Side-chain changes in a nanobody against a bacterial DUF433 protein

The target is a bacterial DUF433 domain-containing protein, possibly represented here by just one domain.

Target sequence: MTQSQLEQQLLSLTPVEKAQAIQILTQTLQNETSGITKTPGVCGGAACIANTRIPVWVLVGYRRLKISDAELLKCYPTLTAIDLVNAWAYAAAYGEEIEQAIRDNEQG

Starting nanobody (VHH): QVQLVESGGGLVQAGGSLRLSCAASGFPGDSYVMAWFRRAPGKEREFVAAIIWAIGSTYYADSVKGRFTISRDHAKNTVSLQMNSLRPEDTAVYYCAADTLDNYRLRRPSLYGYWGQGTRVTVSA

The predicted pose of the binder on its target:
């Protein structure tokens, strides 16, 4: 892929697609194998930390309970700080999705 | 295998105090929440209190806030519920519950996979 082709592809993205691309690139630049994935049959298809059953909306819910990143890493010792960075980036990019998931959980 | 065993229930007069204890075994690591629920005759299970084991953060039902205190003892792998200023409406079977941290809604009994057999608390007028 040429530099010009890459630039053309990136510039054609919607704002949401650009946020997703930034998340992907951040993971690869940090030599990171995990990210945020949606898998049918895993947590109802909710966005999760990759290779886990930990939904982003759950982590956001705990953050609203004033649980710090350091405390979250103690609660989920298999997670890394990079996993939380990815979760917060996802929540920033897809805030309405996360808010809807939280509202649905509050109703149920 | 996770096992939860409650103790400390009994009969007490209104205004009195009781301390419930729940011994936990079989949990791998510290990645869990423990809670107390209660069931009064003819009612559904009601949330009482919860504690996130790894960090000690506590949560209470409004009906018990200020009267009940949940605490943990890492050395004994136990959670305790100190119940002060007891009222007749506190009469119930009290259940210890536990699960992994897979939902921040710690007040829902359906989110807990491990339950003790319960200990009866009776508060006389």
């Amino acid at each position: 892929m040429t530099q010009s082709q890459l630039e053309q592809q990136l510039l054609s993205l919607t704002p949401v697609e650009k946020a997703q691309a930034i998340q992907i690139l951040t993971q690869t630049l940090q030599n990171e194998t995990s990210g945020i994935t949606k898998t049918p049959g895993v947590c109802g298809g909710a966005a999760c930390i990759a290779n886990t059953r930990i939904p982003v909306w759950v982590l956001v819910g705990y953050r609203r309970l004033k649980i710090s990143d350091a405390e979250l890493l103690k609660c989920y010792p298999t997670l890394t700080a990079i996993d939380l960075v990815n979760a917060w980036a996802y929540a920033a990019a897809y805030g309405e999705e996360i808010e809807q998931a939280i509202r649905d959980n509050e109703q149920g | 295998q996770v096992q939860l065993v409650e103790s400390g229930g009994g009969l007490v007069q209104a205004g009195g105090s009781l301390r419930l204890s729940c011994a936990a075994s079989g949990f791998p690591g510290d990645s869990y929440v423990m809670a107390w629920f209660r069931r009064a005759p003819g009612k559904e299970r009601e949330f009482v209190a919860a504690i996130i084991w790894a960090i000690g953060s506590t949560y209470y039902a409004d009906s018990v806030k200020g009267r009940f205190t949940i605490s943990r003892d890492h050395a004994k792998n136990t959670v305790s519920l100190q119940m002060n200023s007891l009222r007749p409406e506190d009469t119930a079977v009290y259940y210890c519950a536990a699960d992994t941290l897979d939902n921040y809604r710690l007040r829902r009994p359906s989110l807990y996979g491990y339950w003790g057999q319960g200990t009866r608390v009776t508060v006389s007028a």

The site is mostly helical. Target Trp57, Val58, Gly61, Tyr62 and Leu65 form its middle. One flank runs from Ile67 through Glu71, Lys74 and Cys75 to a loop carrying Tyr76 and Pro77; the other is the C-terminal stretch, with Ile102, Asn105, Glu106 and Gly108. Numbering is sequential along each chain and follows no antibody scheme.

The structures and binding outcomes are all computed, and none of these nanobodies has been made or assayed. Every change is in the binder, and each variant is built on and compared with the current lead, initially the starting design.

1. Ile52→Tyr replaces a CDR2 side chain that rests against target Tyr62. Predicted affinity is lower, and the variant has no reliable bound pose. A large ring with a polar tip may be hard to accommodate in this starting interface.

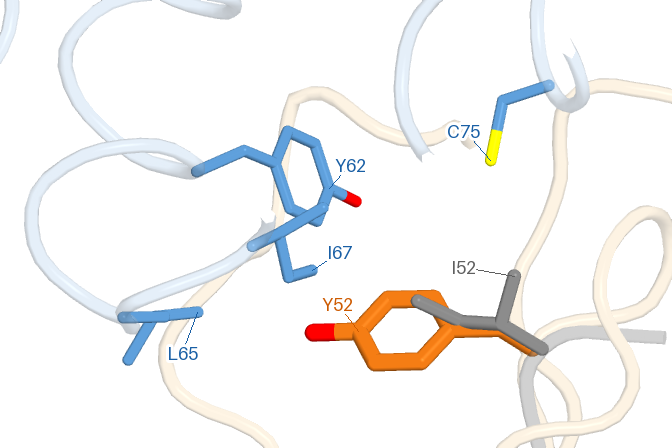
Ile52→Tyr near target Tyr62, Leu65, Ile67 and Cys75, with the old side chain gray, the new one orange and target residues blue. Each close-up shows one of several predicted models, with close polar atoms joined by dashes; the description keeps to bonds found in a majority of the models.

2. Asp102→Glu lengthens a CDR3 residue that only grazes target Val58. Predicted affinity is about the same, and the change is not kept. Glutamate grazes Val58 too, while binder Tyr59 loses its packing against target Leu65. Extending the same charge by one carbon probably matters little at so marginal a contact.

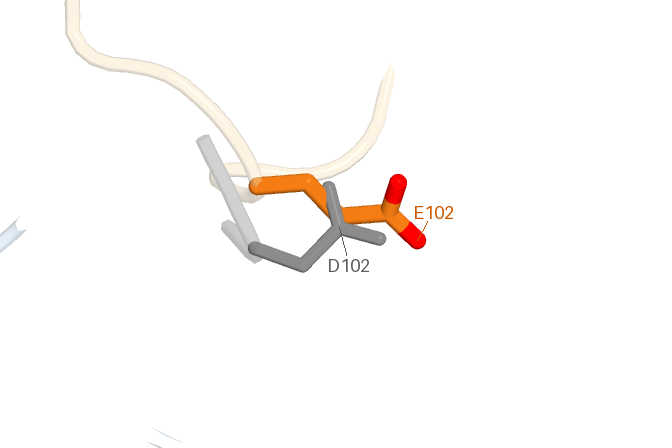
Asp102→Glu, with no target residue close enough to draw.

3. Ser31→Phe alters the CDR1 residue that hydrogen-bonds to the backbone of target Cys75. The result is a predicted loss, with the binder's placement left uncertain. Phenylalanine has no hydroxyl to make that bond, and its ring may crowd the target backbone.

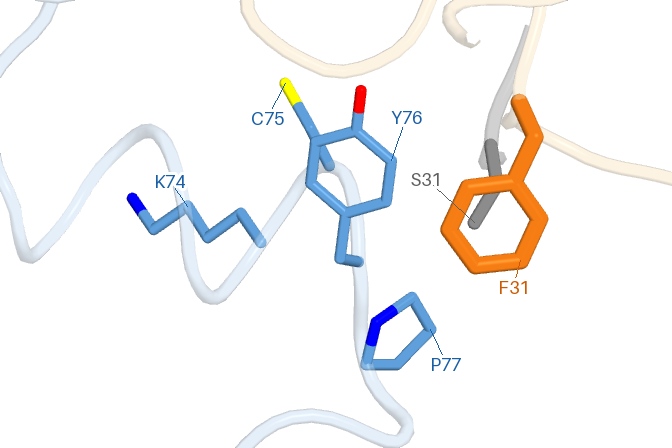
Ser31→Phe beside target Lys74, Cys75, Tyr76 and Pro77.

4. Ala54→Tyr and Tyr104→Trp come together. Ala54, in CDR2, brushes target Lys74 and Cys75, while Tyr104, in CDR3, lies against target Trp57, Gly61, Tyr62 and Leu65. Predicted affinity falls, and no convincing complex emerges. Both side chains grow, so crowding is plausible, but it cannot be assigned to either.

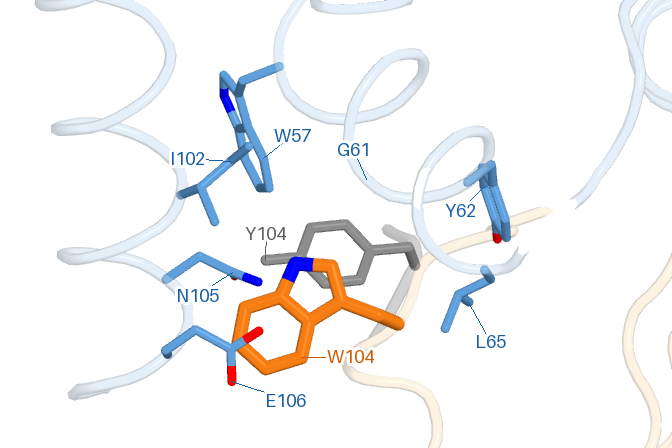
Tyr104→Trp, laid onto the earlier design's pose, among target Trp57, Gly61, Tyr62 and Leu65.

5. Ile52→Val and Tyr104→Met alter two residues that both contact target Tyr62. The pair gives a predicted loss and cannot be placed with confidence. Trimming one side chain and making the other flexible may leave too little firm packing around Tyr62, though their effects are not separated.

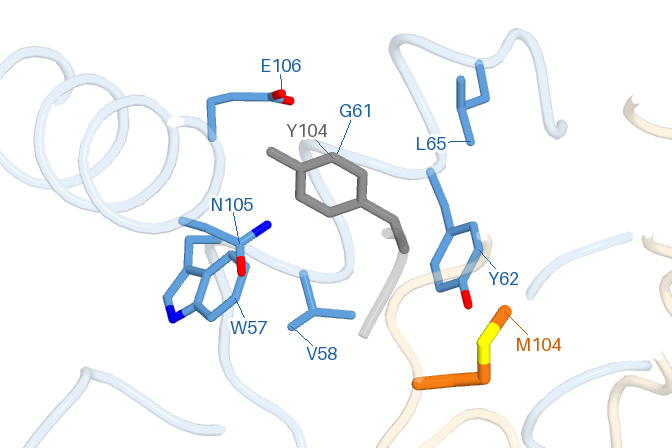
Tyr104→Met, laid onto the earlier design's pose, near target Trp57, Val58, Tyr62 and Leu65.

6. Tyr104→Asn, on its own, exchanges the ring covering target Trp57, Gly61, Tyr62 and Leu65 for a short amide. Predicted affinity is lower, with no dependable pose. A glycine on a helix face leaves room for a broad side chain, and asparagine is probably too small and polar for that space.

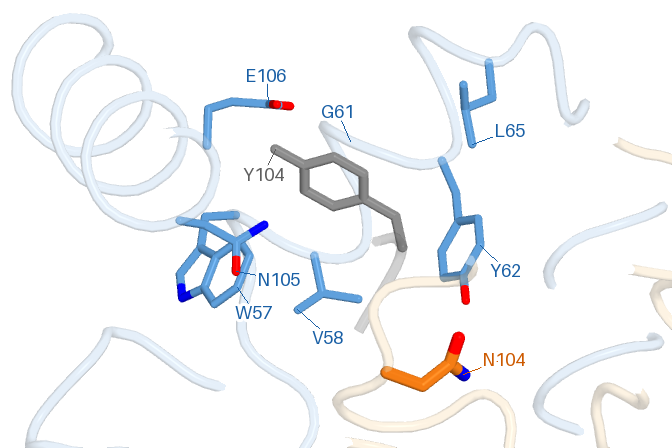
Tyr104→Asn, laid onto the earlier design's pose, facing target Trp57, Gly61, Tyr62 and Leu65.

7. Ile55→Val removes one carbon from a CDR2 residue touching target Ile67, Glu71, Lys74 and Cys75. The predicted gain is large, and this variant becomes the current lead. Valine gives up Ile67 but keeps the other three. Binder Ile52 now reaches Ile67, binder Tyr59 hydrogen-bonds to the backbone of target Leu65, and binder Tyr104 meets target Asn105, although binder Arg108 loses its bond to the backbone of target Glu106. The smaller side chain may let its neighbours settle closer.

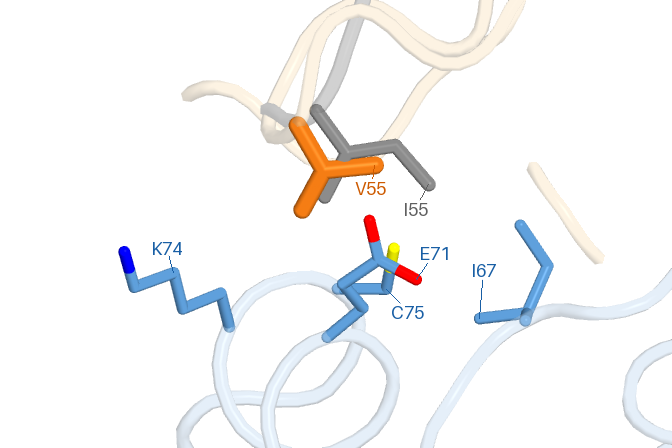
Ile55→Val with target Ile67, Glu71, Lys74 and Cys75.

8. Leu101→Phe and Asp102→Met change adjacent CDR3 positions. Leu101 nestles among target Tyr62, Cys75 and Tyr76, its backbone bonded to Tyr76; Asp102 grazes target Val58. Predicted affinity is far lower. Phe101 hardly reaches Tyr76, and Met102 only skims Val58 and Tyr76. Despite some new packing elsewhere, binder Asn103 and Tyr104 both lose hydrogen bonds to target Asn105. The ring may fit poorly into leucine's niche, but methionine could also contribute.

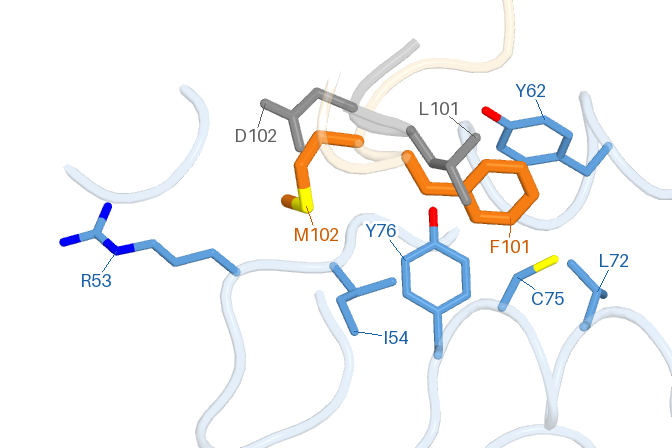
Leu101→Phe and Asp102→Met near target Tyr62, Leu72, Cys75 and Tyr76.

9. Ile52→Phe is paired with Arg105→Leu in CDR3. Ile52 contacts target Tyr62 and Ile67, and Arg105 lies along target Asn105 and Glu106, hydrogen-bonding to both backbones. A large predicted loss follows, without a trustworthy pose. Leucine cannot make those bonds, a possible cause, but this variant does not distinguish the two changes.

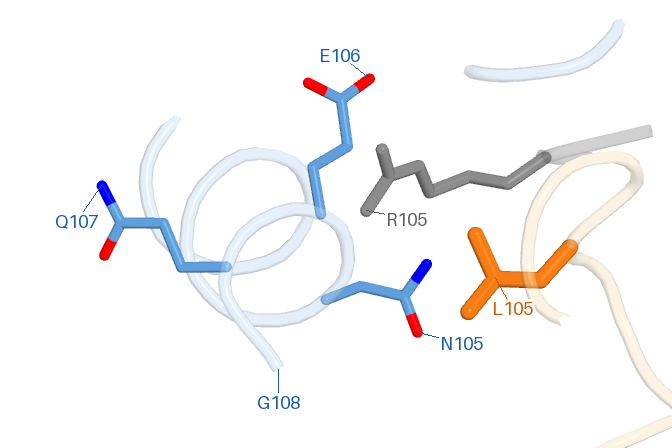
Arg105→Leu beside target Asn105, Glu106, Gln107 and Gly108.

10. Gly29→Asp adds a side chain at a CDR1 position with no consistent target contact. Predicted affinity drops sharply. The aspartate has no consistent contact either, yet binder Tyr104 loses its packing against target Asn105 and Glu106. Local contacts do not explain this; perhaps the loop needs glycine's backbone freedom, or the added negative charge is unfavorable.

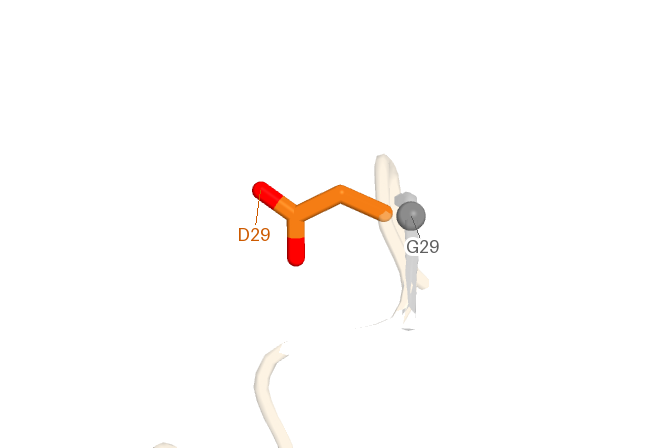
Gly29→Asp, with no target residue near enough to show.

11. Arg105→Leu now comes alone, replacing the arginine bonded to the backbones of target Asn105 and Glu106. The predicted loss is large, and the bound pose is uncertain. This change could therefore account for variant 9 by itself. The current lead seems to rely on arginine to hold the end of the target's last helix, where backbone carbonyls would welcome a positively charged donor.

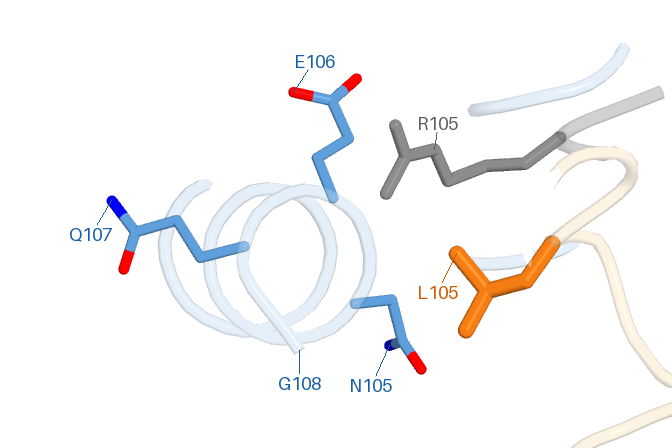
Arg105→Leu with the target stretch from Asn105 to Gly108.

12. Val33→Thr in CDR1 and Asp99→Lys in CDR3 alter two residues with no persistent target contact. Predicted affinity is far higher, and both changes join Val55 in the current lead. Thr33 still makes no regular contact, and Lys99 just brushes target Tyr62. The backbone of binder Leu101 gains a hydrogen bond to Tyr62, while binder Leu106 stops packing against it. The effect is probably indirect, through loop shape or a charge reversal that suits a site bearing two glutamates. Neither change can take the credit alone.

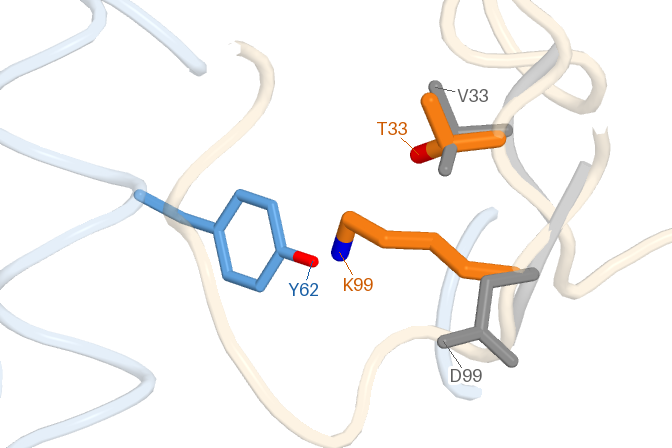
Asp99→Lys and Val33→Thr with target Tyr62.

13. Tyr104→Ile replaces a residue that now rests on target Trp57, Gly61, Tyr62, Asn105 and Glu106 and hydrogen-bonds to the last two. This brings a large predicted loss. Isoleucine keeps the first three contacts and adds target Val58 and Ile102, but makes neither bond. Binder Arg105 also loses its salt bridge to Glu106 and its bonds to the target backbone. Nonpolar packing apparently cannot replace tyrosine's link to the C-terminal flank.

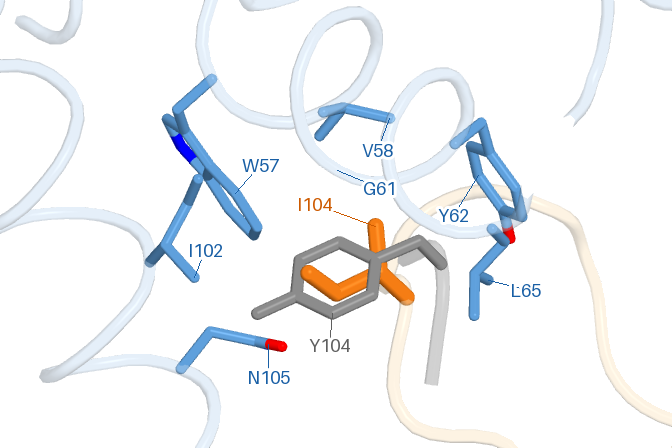
Tyr104→Ile among target Trp57, Val58, Gly61, Tyr62 and Ile102.

14. Ser31→Trp and Val55→His act on the same flank, where Ser31 bonds to the backbone of target Cys75 and Val55 touches target Glu71, Lys74 and Cys75. Predicted affinity is much lower, with no credible placement of the binder. Either change could be responsible, since variants 3 and 7 suggest that both positions prefer small side chains.

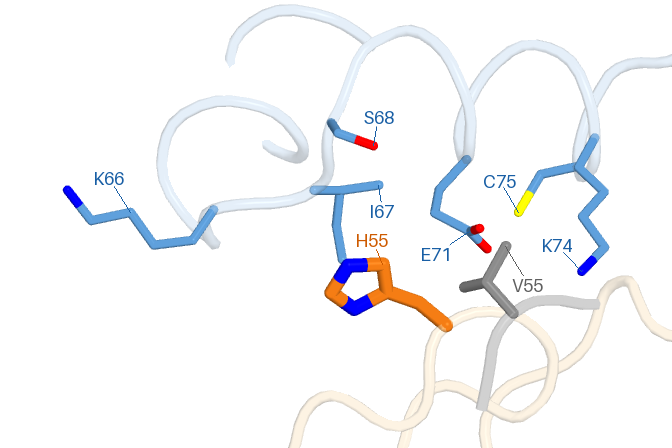
Val55→His near target Ile67, Glu71, Lys74 and Cys75.

15. Tyr59→Phe in CDR2 accompanies Arg108→Leu in CDR3. Tyr59 leans on target Leu65 and bonds to its backbone, and Arg108 bonds to the backbone of target Gly108. Predicted affinity is essentially unchanged, so the current lead stays. Phe59 still leans on Leu65, Leu108 scarcely reaches Gly108, and binder Ser57 gains a hydrogen bond to target Glu71. The lost bonds may be worth little, or the new one may offset them.

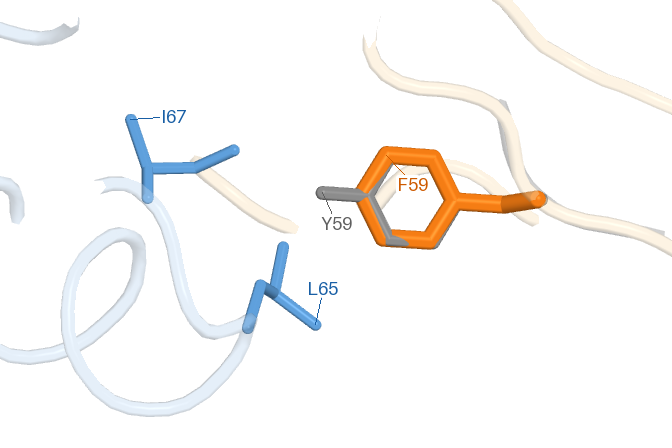
Tyr59→Phe beside target Leu65 and Ile67.

16. Arg105→Leu returns, now alongside Thr33 and Lys99. Here the arginine lies against target Asn105 and Glu106, forms a salt bridge with Glu106, and bonds to the backbones of target Asn105 and Gly108. Predicted affinity holds roughly level, and the change is not carried forward. Leucine retains the packing, while binder Arg108 picks up bonds to the Asn105 and Glu106 backbones. In contrast to variant 11, the second arginine appears able to stand in.

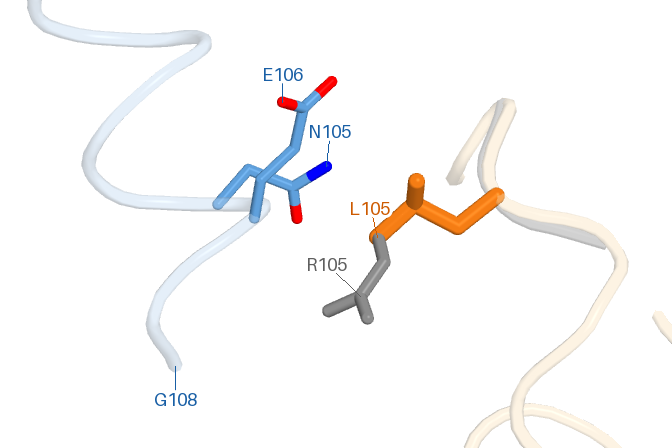
Arg105→Leu next to target Asn105, Glu106 and Gly108.

17. Ile52→Phe, by itself, enlarges the residue touching target Tyr62 and Ile67. There is no clear predicted gain or loss, and the current lead keeps isoleucine. Phenylalanine contacts the same pair, and binder Ser57 bonds to target Glu71. A ring seems to fit here, so the predicted loss with tyrosine in variant 1 may reflect its hydroxyl or the earlier background.

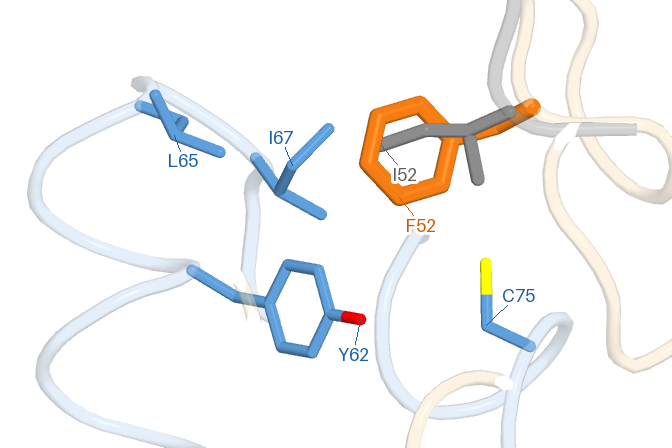
Ile52→Phe with target Tyr62, Leu65, Ile67 and Cys75.

18. Lys99→Leu and Asp102→Asn neutralize two CDR3 residues that lightly touch target Tyr62 and Val58, respectively. The outcome is a large predicted loss. Leu99 has no lasting contact, while Asn102 still grazes Val58. Binder Leu101 loses its backbone bond to Tyr62, binder Tyr104 its packing against target Asn105, and binder Arg105 its salt bridge to target Glu106. The Leu101 bond appears with Lys99 in variant 12, hinting that lysine supports the loop, although neither variant isolates it.

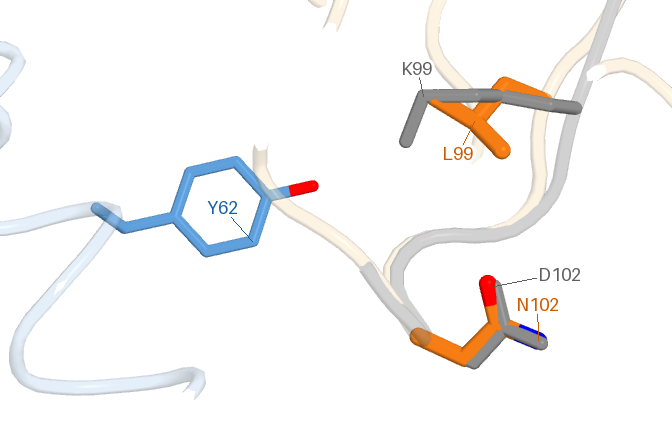
Asp102→Asn and Lys99→Leu with target Tyr62.

19. Ala54→Lys is combined with Tyr104→Phe. Ala54 sits against target Cys75, while Tyr104 covers target Trp57, Gly61 and Tyr62 and bonds to target Asn105 and Glu106. Predicted affinity is lower. Lys54 contacts target Lys74 and Cys75. Phe104 keeps the central patch and adds target Leu65 and Ile102, but makes no hydrogen bonds. Binder Asn103 and Arg105 gain other contacts yet lose their bonds to Asn105. The missing hydroxyl is a plausible cause, though the lysine may share responsibility.

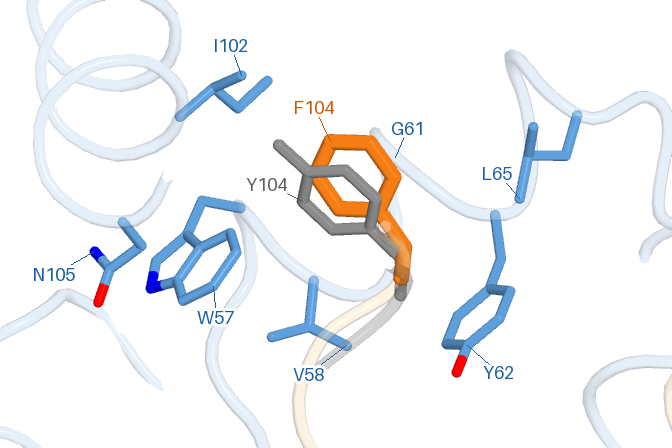
Tyr104→Phe among target Trp57, Gly61, Tyr62, Leu65 and Ile102.

The best design overall is variant 12, carrying Val33→Thr, Ile55→Val and Asp99→Lys. Its predicted affinity is far higher than that of the starting design, and its interface is modelled with confidence.

Final sequence: QVQLVESGGGLVQAGGSLRLSCAASGFPGDSYTMAWFRRAPGKEREFVAAIIWAVGSTYYADSVKGRFTISRDHAKNTVSLQMNSLRPEDTAVYYCAAKTLDNYRLRRPSLYGYWGQGTRVTVSA

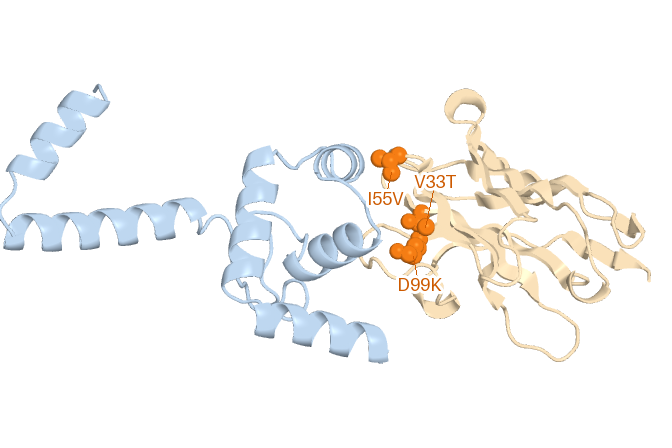
The whole final complex, with the target pale blue, the binder pale orange and the side chains that differ from the start as orange spheres.

At the middle of this site, the predictions favor a CDR3 that combines nonpolar packing with hydrogen bonds. Binder Tyr104 spans from target Trp57, Gly61 and Tyr62 to Asn105 and Glu106, and every variant replacing it, alone or in a pair, shows a predicted loss. Binder Leu101 fits among target Tyr62, Cys75 and Tyr76, while binder Asn103, never varied, bonds to target Tyr62 and Asn105.

On the flank around target Cys75, the predictions favor small binder residues: serine at 31, valine at 55 and, less certainly, alanine at 54. Binder position 52 suits a hydrophobic side chain, isoleucine or, in the final background, phenylalanine, and position 59 accepts a ring with or without its hydroxyl. At the target's C-terminus they favor an arginine within reach of the backbone, supplied by binder position 105 or, in the final background, apparently by 108.

Positions with little or no direct contact matter too, and the predictions favor keeping binder Gly29 and the Thr33 and Lys99 pair. They argue against adding bulk around target Cys75, stripping the polar links from binder position 104, or assuming that a change tolerated in one background will be tolerated in another.